Designing a nanobody against a Planctomycetia ferritin/DPS domain protein

Target sequence: MSNPRTVYEILQLLEKYHGQRRATYSRLAGDATDAMAQILLEHLVVLEDHSLKVVQGEMQQLDPKHATYLTSGPVLSQEVTHAGDCHCAGDPTFQESLACALESDHLLDQLLHRLEGCSAAPSVLGLAKRLRDLEETKGRQIANFTRMD

Starting nanobody: QVQLVETGGGLVQAGGSLRLSCAASGRPISEYIMAWFRQAPGTEREFVALISRGGVTDYADSVKGRFVISRDNDKNMAYLQMNSLKSEDTAIYYCGAEDISSLSLSSLRIRYAYWGQGTQVTVSS

Predicted complex (target, then binder):
């Protein structure tokens, strides 16, 4: 799916993204040799799992055959399309784990801001706001770990 | 909400050993990072050891090689095996727990949301 045309297709992309990030963090946590990195990675698994469940809940409330069309689809960078794949260091330190998570969240934030520009329909704007609030909360939790330096 | 109770403290001669236990109730410790801290009179609490959910450990330099933290999730217990005890190990020892879901850091240190009431360890010369 290159560029999504419907709200449901956006949710499918988000489901794939969060599922892939959860799997990546889980794998890295299982092999981690740095205690603080393992702890952060396990926390990231929880955050991605929560995001995944929220997205899946939104998808279950939509009929795929009654797709709400976007007025123009968001243009996806190839980095977002592949952001679910591993771009984190193998056996990362705490700092490398933070950097990886923050880079991934930045790409997703770009997508969610564009979604609001793709339709004036109240249902789409409401969904976009709920998804942005979800990711903003996650982003604040992760960013707080960098302020301590 | 998890509740923590420490046991196993007491009086021991220098060079001896003690094993502290932290019994948890209310929630399974499999969801928590577990740690031990200690506090001598007139001082702030000092980090001793932590163990992640996956069993990766970290220790204060002052106890490395002498103390071993462990966990038994099936029994809902965490432990601190203390060997080669010194008089400077005399303190009240506290068990702490932090939920991985609500992880909080202060100055790159984990903030533990739940604490036991402590158990006294006294090391005599």
């Amino acid at each position: 799916m290159s560029n999504p045309r419907t709200v449901y297709e956006i949710l499918q992309l988000l489901e794939k993204y969060h599922g892939q990030r959860r799997a990546t963090y889980s794998r890295l946590a299982g092999d981690a040799t740095d205690a603080m990195a393992q702890i952060l990675l396990e926390h990231l698994v929880v955050l991605e799992d929560h995001s995944l469940k929220v997205v899946q809940g939104e998808m279950q409330q939509l009929d795929p055959k009654h797709a709400t069309y976007l007025t123009s689809g968001p243009v996806l960078s190839q980095e977002v399309t592949h952001a679910g794949d591993c771009h984190c260091a193998g056996d990362p330190t705490f700092q490398e784990s933070l950097a990886c998570a923050l880079e991934s969240d930045h790409l997703l934030d770009q997508l969610l801001h564009r979604l609001e520009g793709c339709s004036a329909a109240p249902s789409v704007l409401g969904l976009a706001k709920r998804l942005r609030d979800l990711e903003e909360t996650k982003g604040r939790q992760i960013a707080n770990f960098t302020r301590m330096d | 909400q998890v509740q923590l109770v420490e046991t196993g403290g007491g009086l021991v001669q220098a060079g001896g050993s003690l094993r502290l236990s932290c019994a948890a109730s209310g929630r399974p410790i499999s969801e928590y990072i577990m740690a031990w801290f200690r506090q001598a009179p007139g001082t702030e609490r000092e980090f001793v050891a932590l163990i992640s959910r996956g069993g990766v450990t970290d220790y204060a330099d002052s106890v490395k090689g002498r103390f071993v933290i462990s966990r038994d999730n099936d029994k809902n217990m965490a432990y601190l095996q203390m060997n080669s005890l010194k008089s400077e190990d005399t303190a009240i020892y506290y068990c702490g727990a932090e939920d991985i879901s609500s992880l909080s850091l202060s100055s790159l240190r984990i903030r533990y949301a739940y604490w036991g009431q402590g158990t006294q360890v006294t090391v005599s010369s």

The target was a ferritin/DPS domain-containing protein from Planctomycetia, possibly a single domain of it. The site was largely helical, with hydrophobic Ala35, Ile39, Phe94 and Phe145 alongside polar Gln38, Glu42 and His43. Numbering here runs sequentially along each chain and follows no antibody scheme.

At the start, the binder's Ile33, in its first binding loop (CDR1), rested on target Ile39. In CDR2, Ser52 met target Ile39 and hydrogen-bonded to Gln38, while Val56 lay against target Asp34, Ala35 and Gln38. In CDR3, Ile100 covered target Ile39, Glu42 and His43, Leu105 met the two target phenylalanines, and Ser106 touched target Met148.

Nothing was measured experimentally; all structures and binding effects were computed. Each trial made one or more swaps in the best design so far, called the parent sequence, and was judged against it.

Trial 1. Swapping the binder's Leu50 to Lys, Gly55 to Ser and Ser101 to Asn was predicted to be severely damaging. Leu50 had grazed target Ala35 and Ile39, Gly55 had brushed target Gln38, and Ser101 had no consistent partner. Afterwards the nanobody could not be placed reliably. A charge beside a hydrophobic patch may have been costly, but the three swaps could not be judged separately.

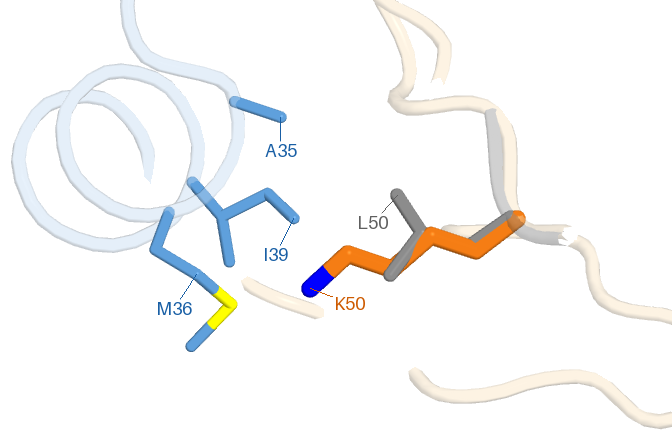
Binder Leu50 to Lys, overlaid on the parent's pose near target Ala35, Met36 and Ile39, with the old side chain gray, the new one orange and target residues blue. Dashes in these pictures mark polar contacts in a single prediction; some don't hold up in repeat predictions, and the text doesn't count them.

Trial 2. In CDR3, Ile110 to Pro gave a large predicted loss. The isoleucine had made no lasting contact with the target, yet the variant had no dependable binding pose. Lost contacts therefore did not explain the result. Proline restricts the backbone and removes an amide hydrogen, so it may have distorted the loop.

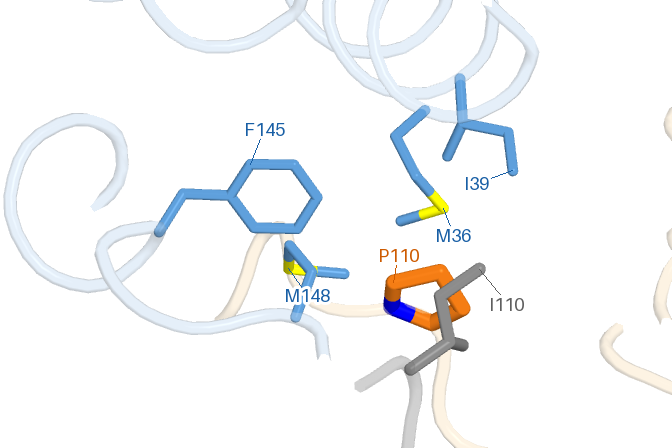
Binder Ile110 to Pro, with target Met36, Ile39, Phe145 and Met148.

Trial 3. Asp58 to Gly, in CDR2, was predicted to destabilize the complex greatly. The aspartate had only skimmed target Ala35, but with glycine the binder's position became uncertain. So faint a contact hardly accounted for this, and the added backbone flexibility was a possible cause.

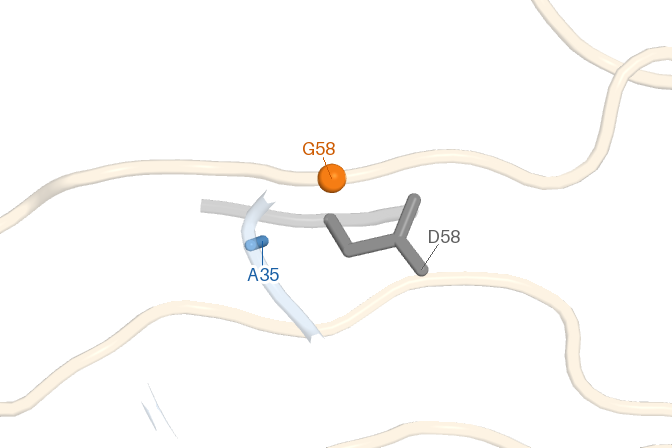
Binder Asp58 to Gly, with target Ala35.

Trial 4. Changing the binder's Ile33 to Thr brought a heavy predicted loss. Isoleucine had sat against target Ile39, whereas the threonine variant found no convincing placement. Both side chains branch near the backbone, but threonine is smaller and carries a hydroxyl, which suggested that this spot needed hydrophobic bulk. The starting design remained the parent sequence.

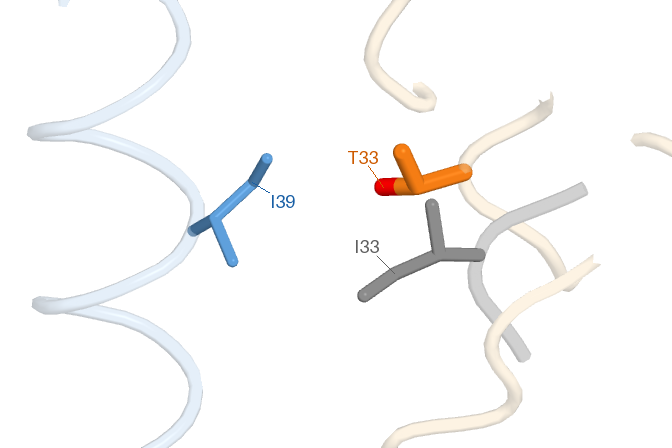
Binder Ile33 to Thr, with target Ile39.

Trial 5. Ser52 to Thr, in CDR2, was predicted to be advantageous and entered the parent sequence. Threonine preserved serine's hydrogen bond to target Gln38 and its contact with Ile39, and also reached target Ala35. Its extra methyl group probably filled a small hydrophobic space without sacrificing the polar interaction.

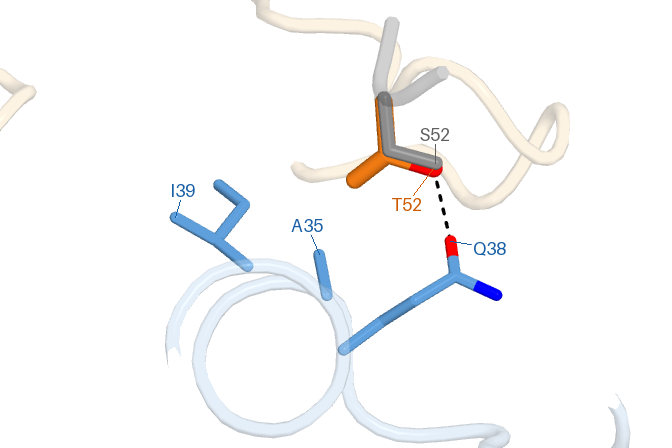
Binder Ser52 to Thr, with target Ala35, Gln38 and Ile39.

Trial 6. Val56 to Ile, in the same loop, was predicted to be damaging and was dropped. Valine now lay against target Thr33, Asp34, Ala35 and Gln38. Isoleucine kept those partners and added target Ala32, so the contacts did not explain the loss. Touching more of the target evidently did not guarantee a better fit.

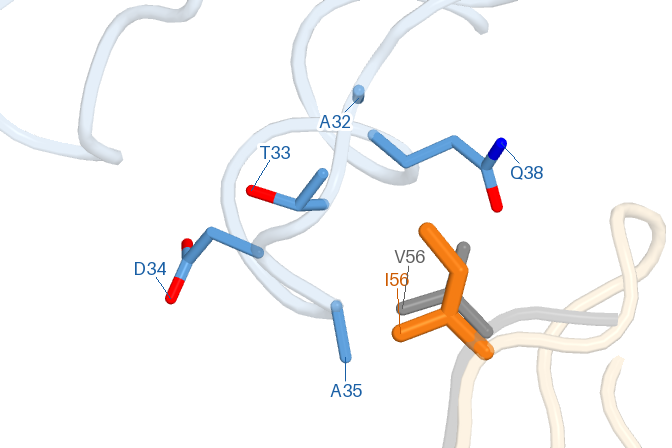
Binder Val56 to Ile, with target Ala32, Thr33, Asp34, Ala35 and Gln38.

Trial 7. The CDR3 swap Ile100 to Val was predicted to be tolerated, with essentially no change, and the parent sequence stayed. In that parent, isoleucine leaned on target Glu42 and His43, while the shorter valine settled on target Ile39 instead. One set of contacts may have compensated for the other.

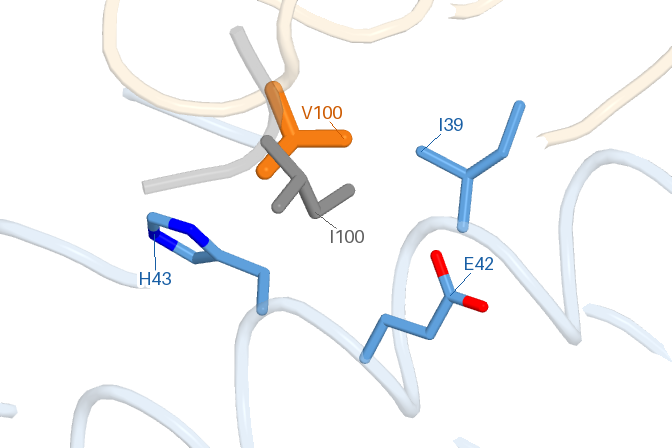
Binder Ile100 to Val, with target Ile39, Glu42 and His43.

Trial 8. At the same position, Ile100 to Tyr was predicted to be about neutral and was not kept. In place of packing against target Glu42 and His43, tyrosine contacted target Ile39 and Phe145 and hydrogen-bonded to Glu42. There appeared to be room for a ring, though the new interactions offered no net benefit.

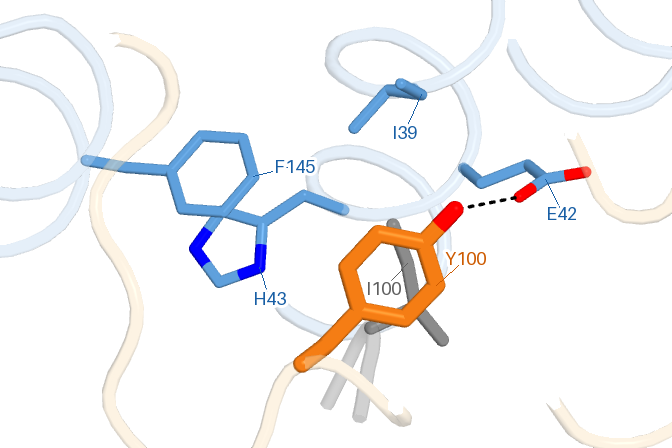
Binder Ile100 to Tyr, with target Ile39, Glu42, His43 and Phe145.

Trial 9. Leu108 to Gly, in CDR3, was predicted to stabilize the complex and was carried forward. Leucine had pressed on target Ile39, whereas glycine only grazed target Arg147 and Met148. Elsewhere in the loop, however, Leu103 gained contact with target Ile39, and Ile110 with target Met36 and Ile39. Removing the side chain probably let CDR3 rearrange and cover the hydrophobic patch with other residues.

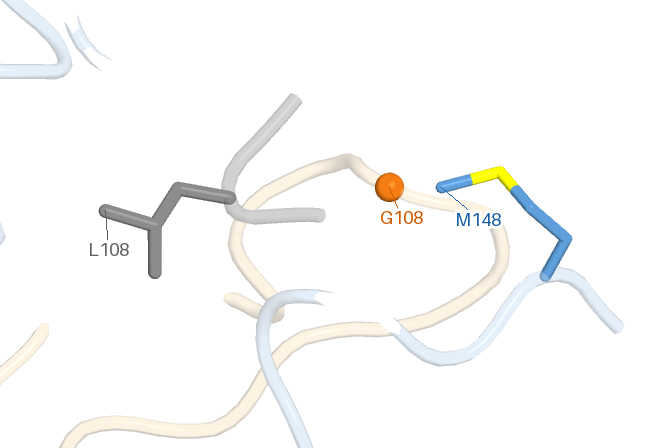
Binder Leu108 to Gly near target Met148, with the earlier binder overlaid on the variant's pose.

Trial 10. Together, the binder swaps Leu50 to Tyr, Arg53 to Thr and Ile110 to Leu produced a large predicted loss and were discarded. Tyrosine turned a light touch on target Ala35 and Ile39 into firm packing, and position 53 stayed at the edge of target Glu42. Leu110 lost target Met36 and scarcely reached Ile39, while binder Ile100 stopped packing against target His43. Weaker CDR3 packing may have outweighed the tyrosine's contacts, although no swap was isolated.

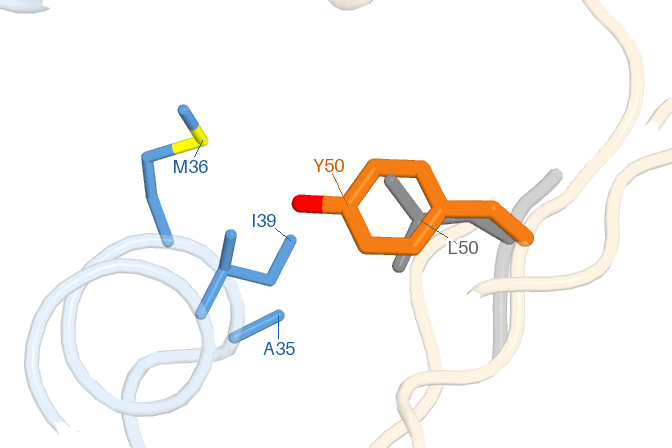
Binder Leu50 to Tyr, with target Ala35, Met36 and Ile39.

Trial 11. Combining Leu50 to Phe, Asp58 to Trp and Ile100 to Leu in the binder was predicted to be highly damaging. Leu50 and Asp58 had been marginal contacts, but Ile100 had covered target Ile39, Glu42 and His43, with a backbone hydrogen bond to His43. No trustworthy pose emerged for the variant. Since position 100 had accepted other uncharged residues in an earlier parent, crowding by the two new rings was plausible but unproven.

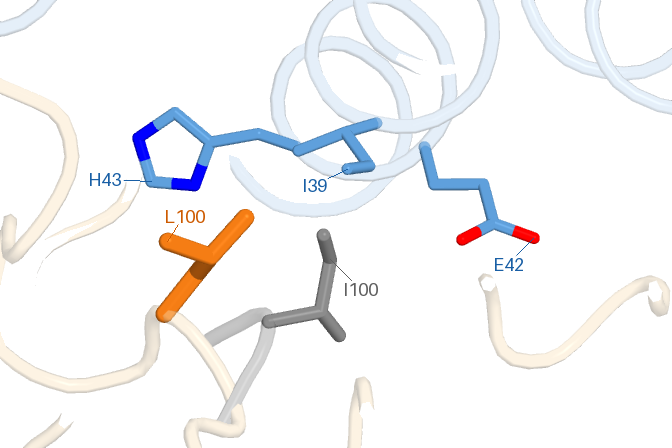
Binder Ile100 to Leu, overlaid on the parent's pose, with target Ile39, Glu42 and His43.

Trial 12. In CDR3, Glu98 to Gln, Ser101 to Ala and Ser107 to Gly yielded a predicted gain, and all three joined the parent sequence. Position 98 still had no steady partner, 101 still brushed target His43 and Val46, and 107 still brushed target Asp149. Binder Val56 even lost its packing against target Gln38, so the contacts left the gain unexplained. Removing a negative charge or altering the loop's preferred shape may have helped, but the credit belonged to the group.

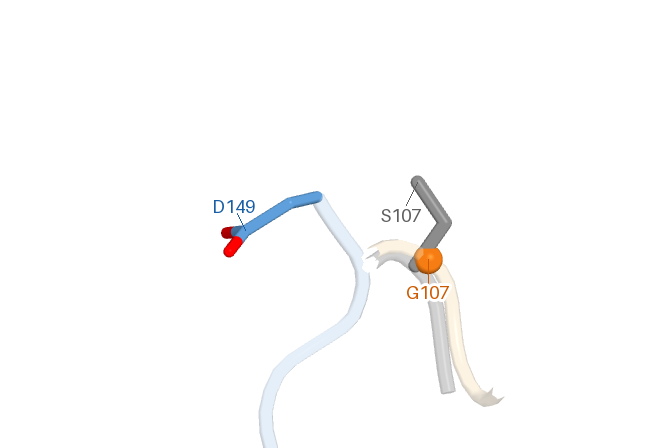
Binder Ser107 to Gly, with target Asp149.

Trial 13. Turning the binder's Ile100 to Lys was predicted to destabilize the complex severely. The packing against target Ile39, Glu42 and His43 vanished, along with the backbone hydrogen bond. Lysine formed no steady contact, even with acidic Glu42, and a new contact between binder Val56 and target Thr33 did not compensate. Given the valine and tyrosine results, this position seemed to accept changes in size more readily than a positive charge.

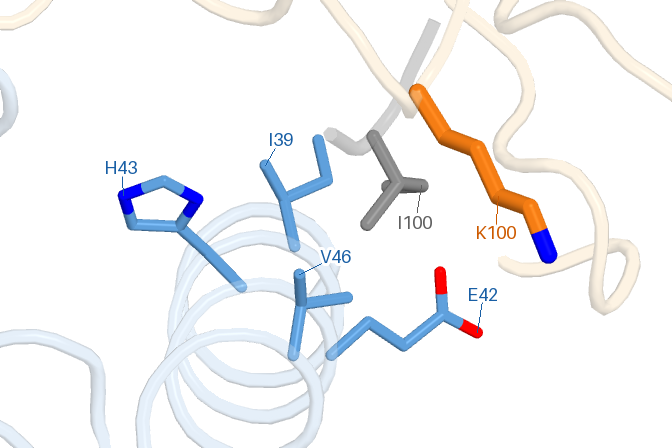
Binder Ile100 to Lys, with target Ile39, Glu42, His43 and Val46.

Trial 14. With the binder swaps Ile33 to Asn, Thr52 to Tyr and Leu103 to Thr came a steep predicted loss. All three original residues had touched target Ile39. Thr52 had also engaged target Ala35 and Gln38, and Leu103 target His43 and Phe145. The variant could not be positioned with confidence, perhaps because two hydrophobic contacts turned polar while a small residue became bulky.

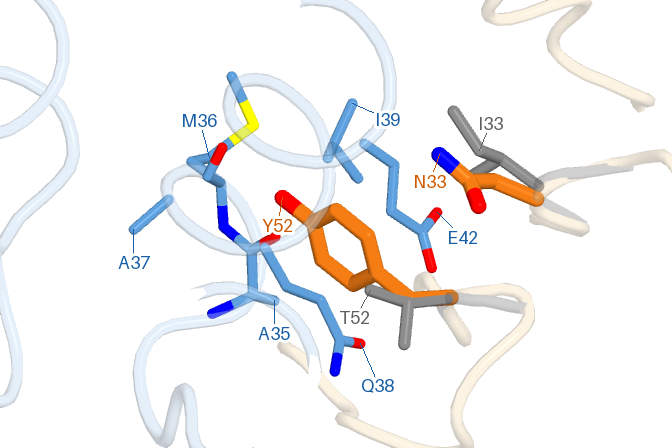
Binder Thr52 to Tyr and Ile33 to Asn, overlaid on the parent's pose, with target Ala35, Met36, Ala37, Gln38, Ile39 and Glu42.

Trial 15. Swapping the binder's Ile33 to Thr, Asp58 to Lys and Ser104 to Arg was predicted to be very damaging. Residue 33 kept only a faint hold on target Ile39. Residue 58 still grazed target Ala35, and now Met36 too, while residue 104 lost its slight touch on target Phe145. Binder Ile100 also traded target Ile39 for Val46. The threonine swap had been damaging alone in trial 4, so it probably contributed, though the new positive charges may have as well.

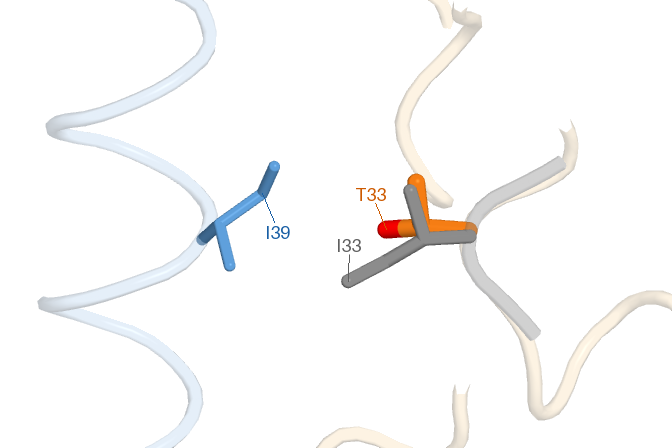
Binder Ile33 to Thr, shown beside target Ile39.

The best design came from trial 12 and carried Ser52 to Thr, Glu98 to Gln, Ser101 to Ala, Ser107 to Gly and Leu108 to Gly. It showed a large predicted gain over the start, with a confidently modelled interface.

Final nanobody: QVQLVETGGGLVQAGGSLRLSCAASGRPISEYIMAWFRQAPGTEREFVALITRGGVTDYADSVKGRFVISRDNDKNMAYLQMNSLKSEDTAIYYCGAQDIASLSLSGGRIRYAYWGQGTQVTVSS

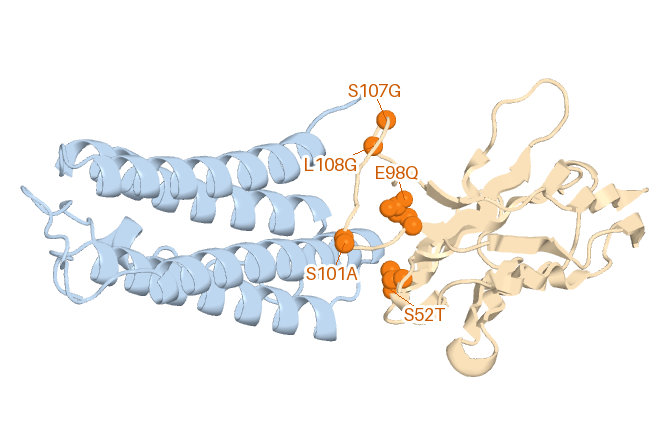
The whole final complex, with the target pale blue, the binder pale orange and side chains that differ from the start as orange spheres.

For this target, the predictions favored surrounding its Ile39 with hydrophobic side chains at binder positions 33, 100, 103 and 110, with Leu105 covering target Phe94 and Phe145. In CDR2 they favored threonine at 52, which combined packing with a hydrogen bond to target Gln38, and valine over isoleucine at 56. The final model also paired binder Arg53 with target Glu42 in a salt bridge. Glycine was preferred at binder position 108, apparently because it let neighboring residues pack, and Gln98, Ala101 and Gly107 were favored as a set. The predictions argued against a small polar residue at 33, lysine at 100, glycine at 58 and proline at 110, and, less certainly, against replacing Leu50, which was only ever swapped in combination.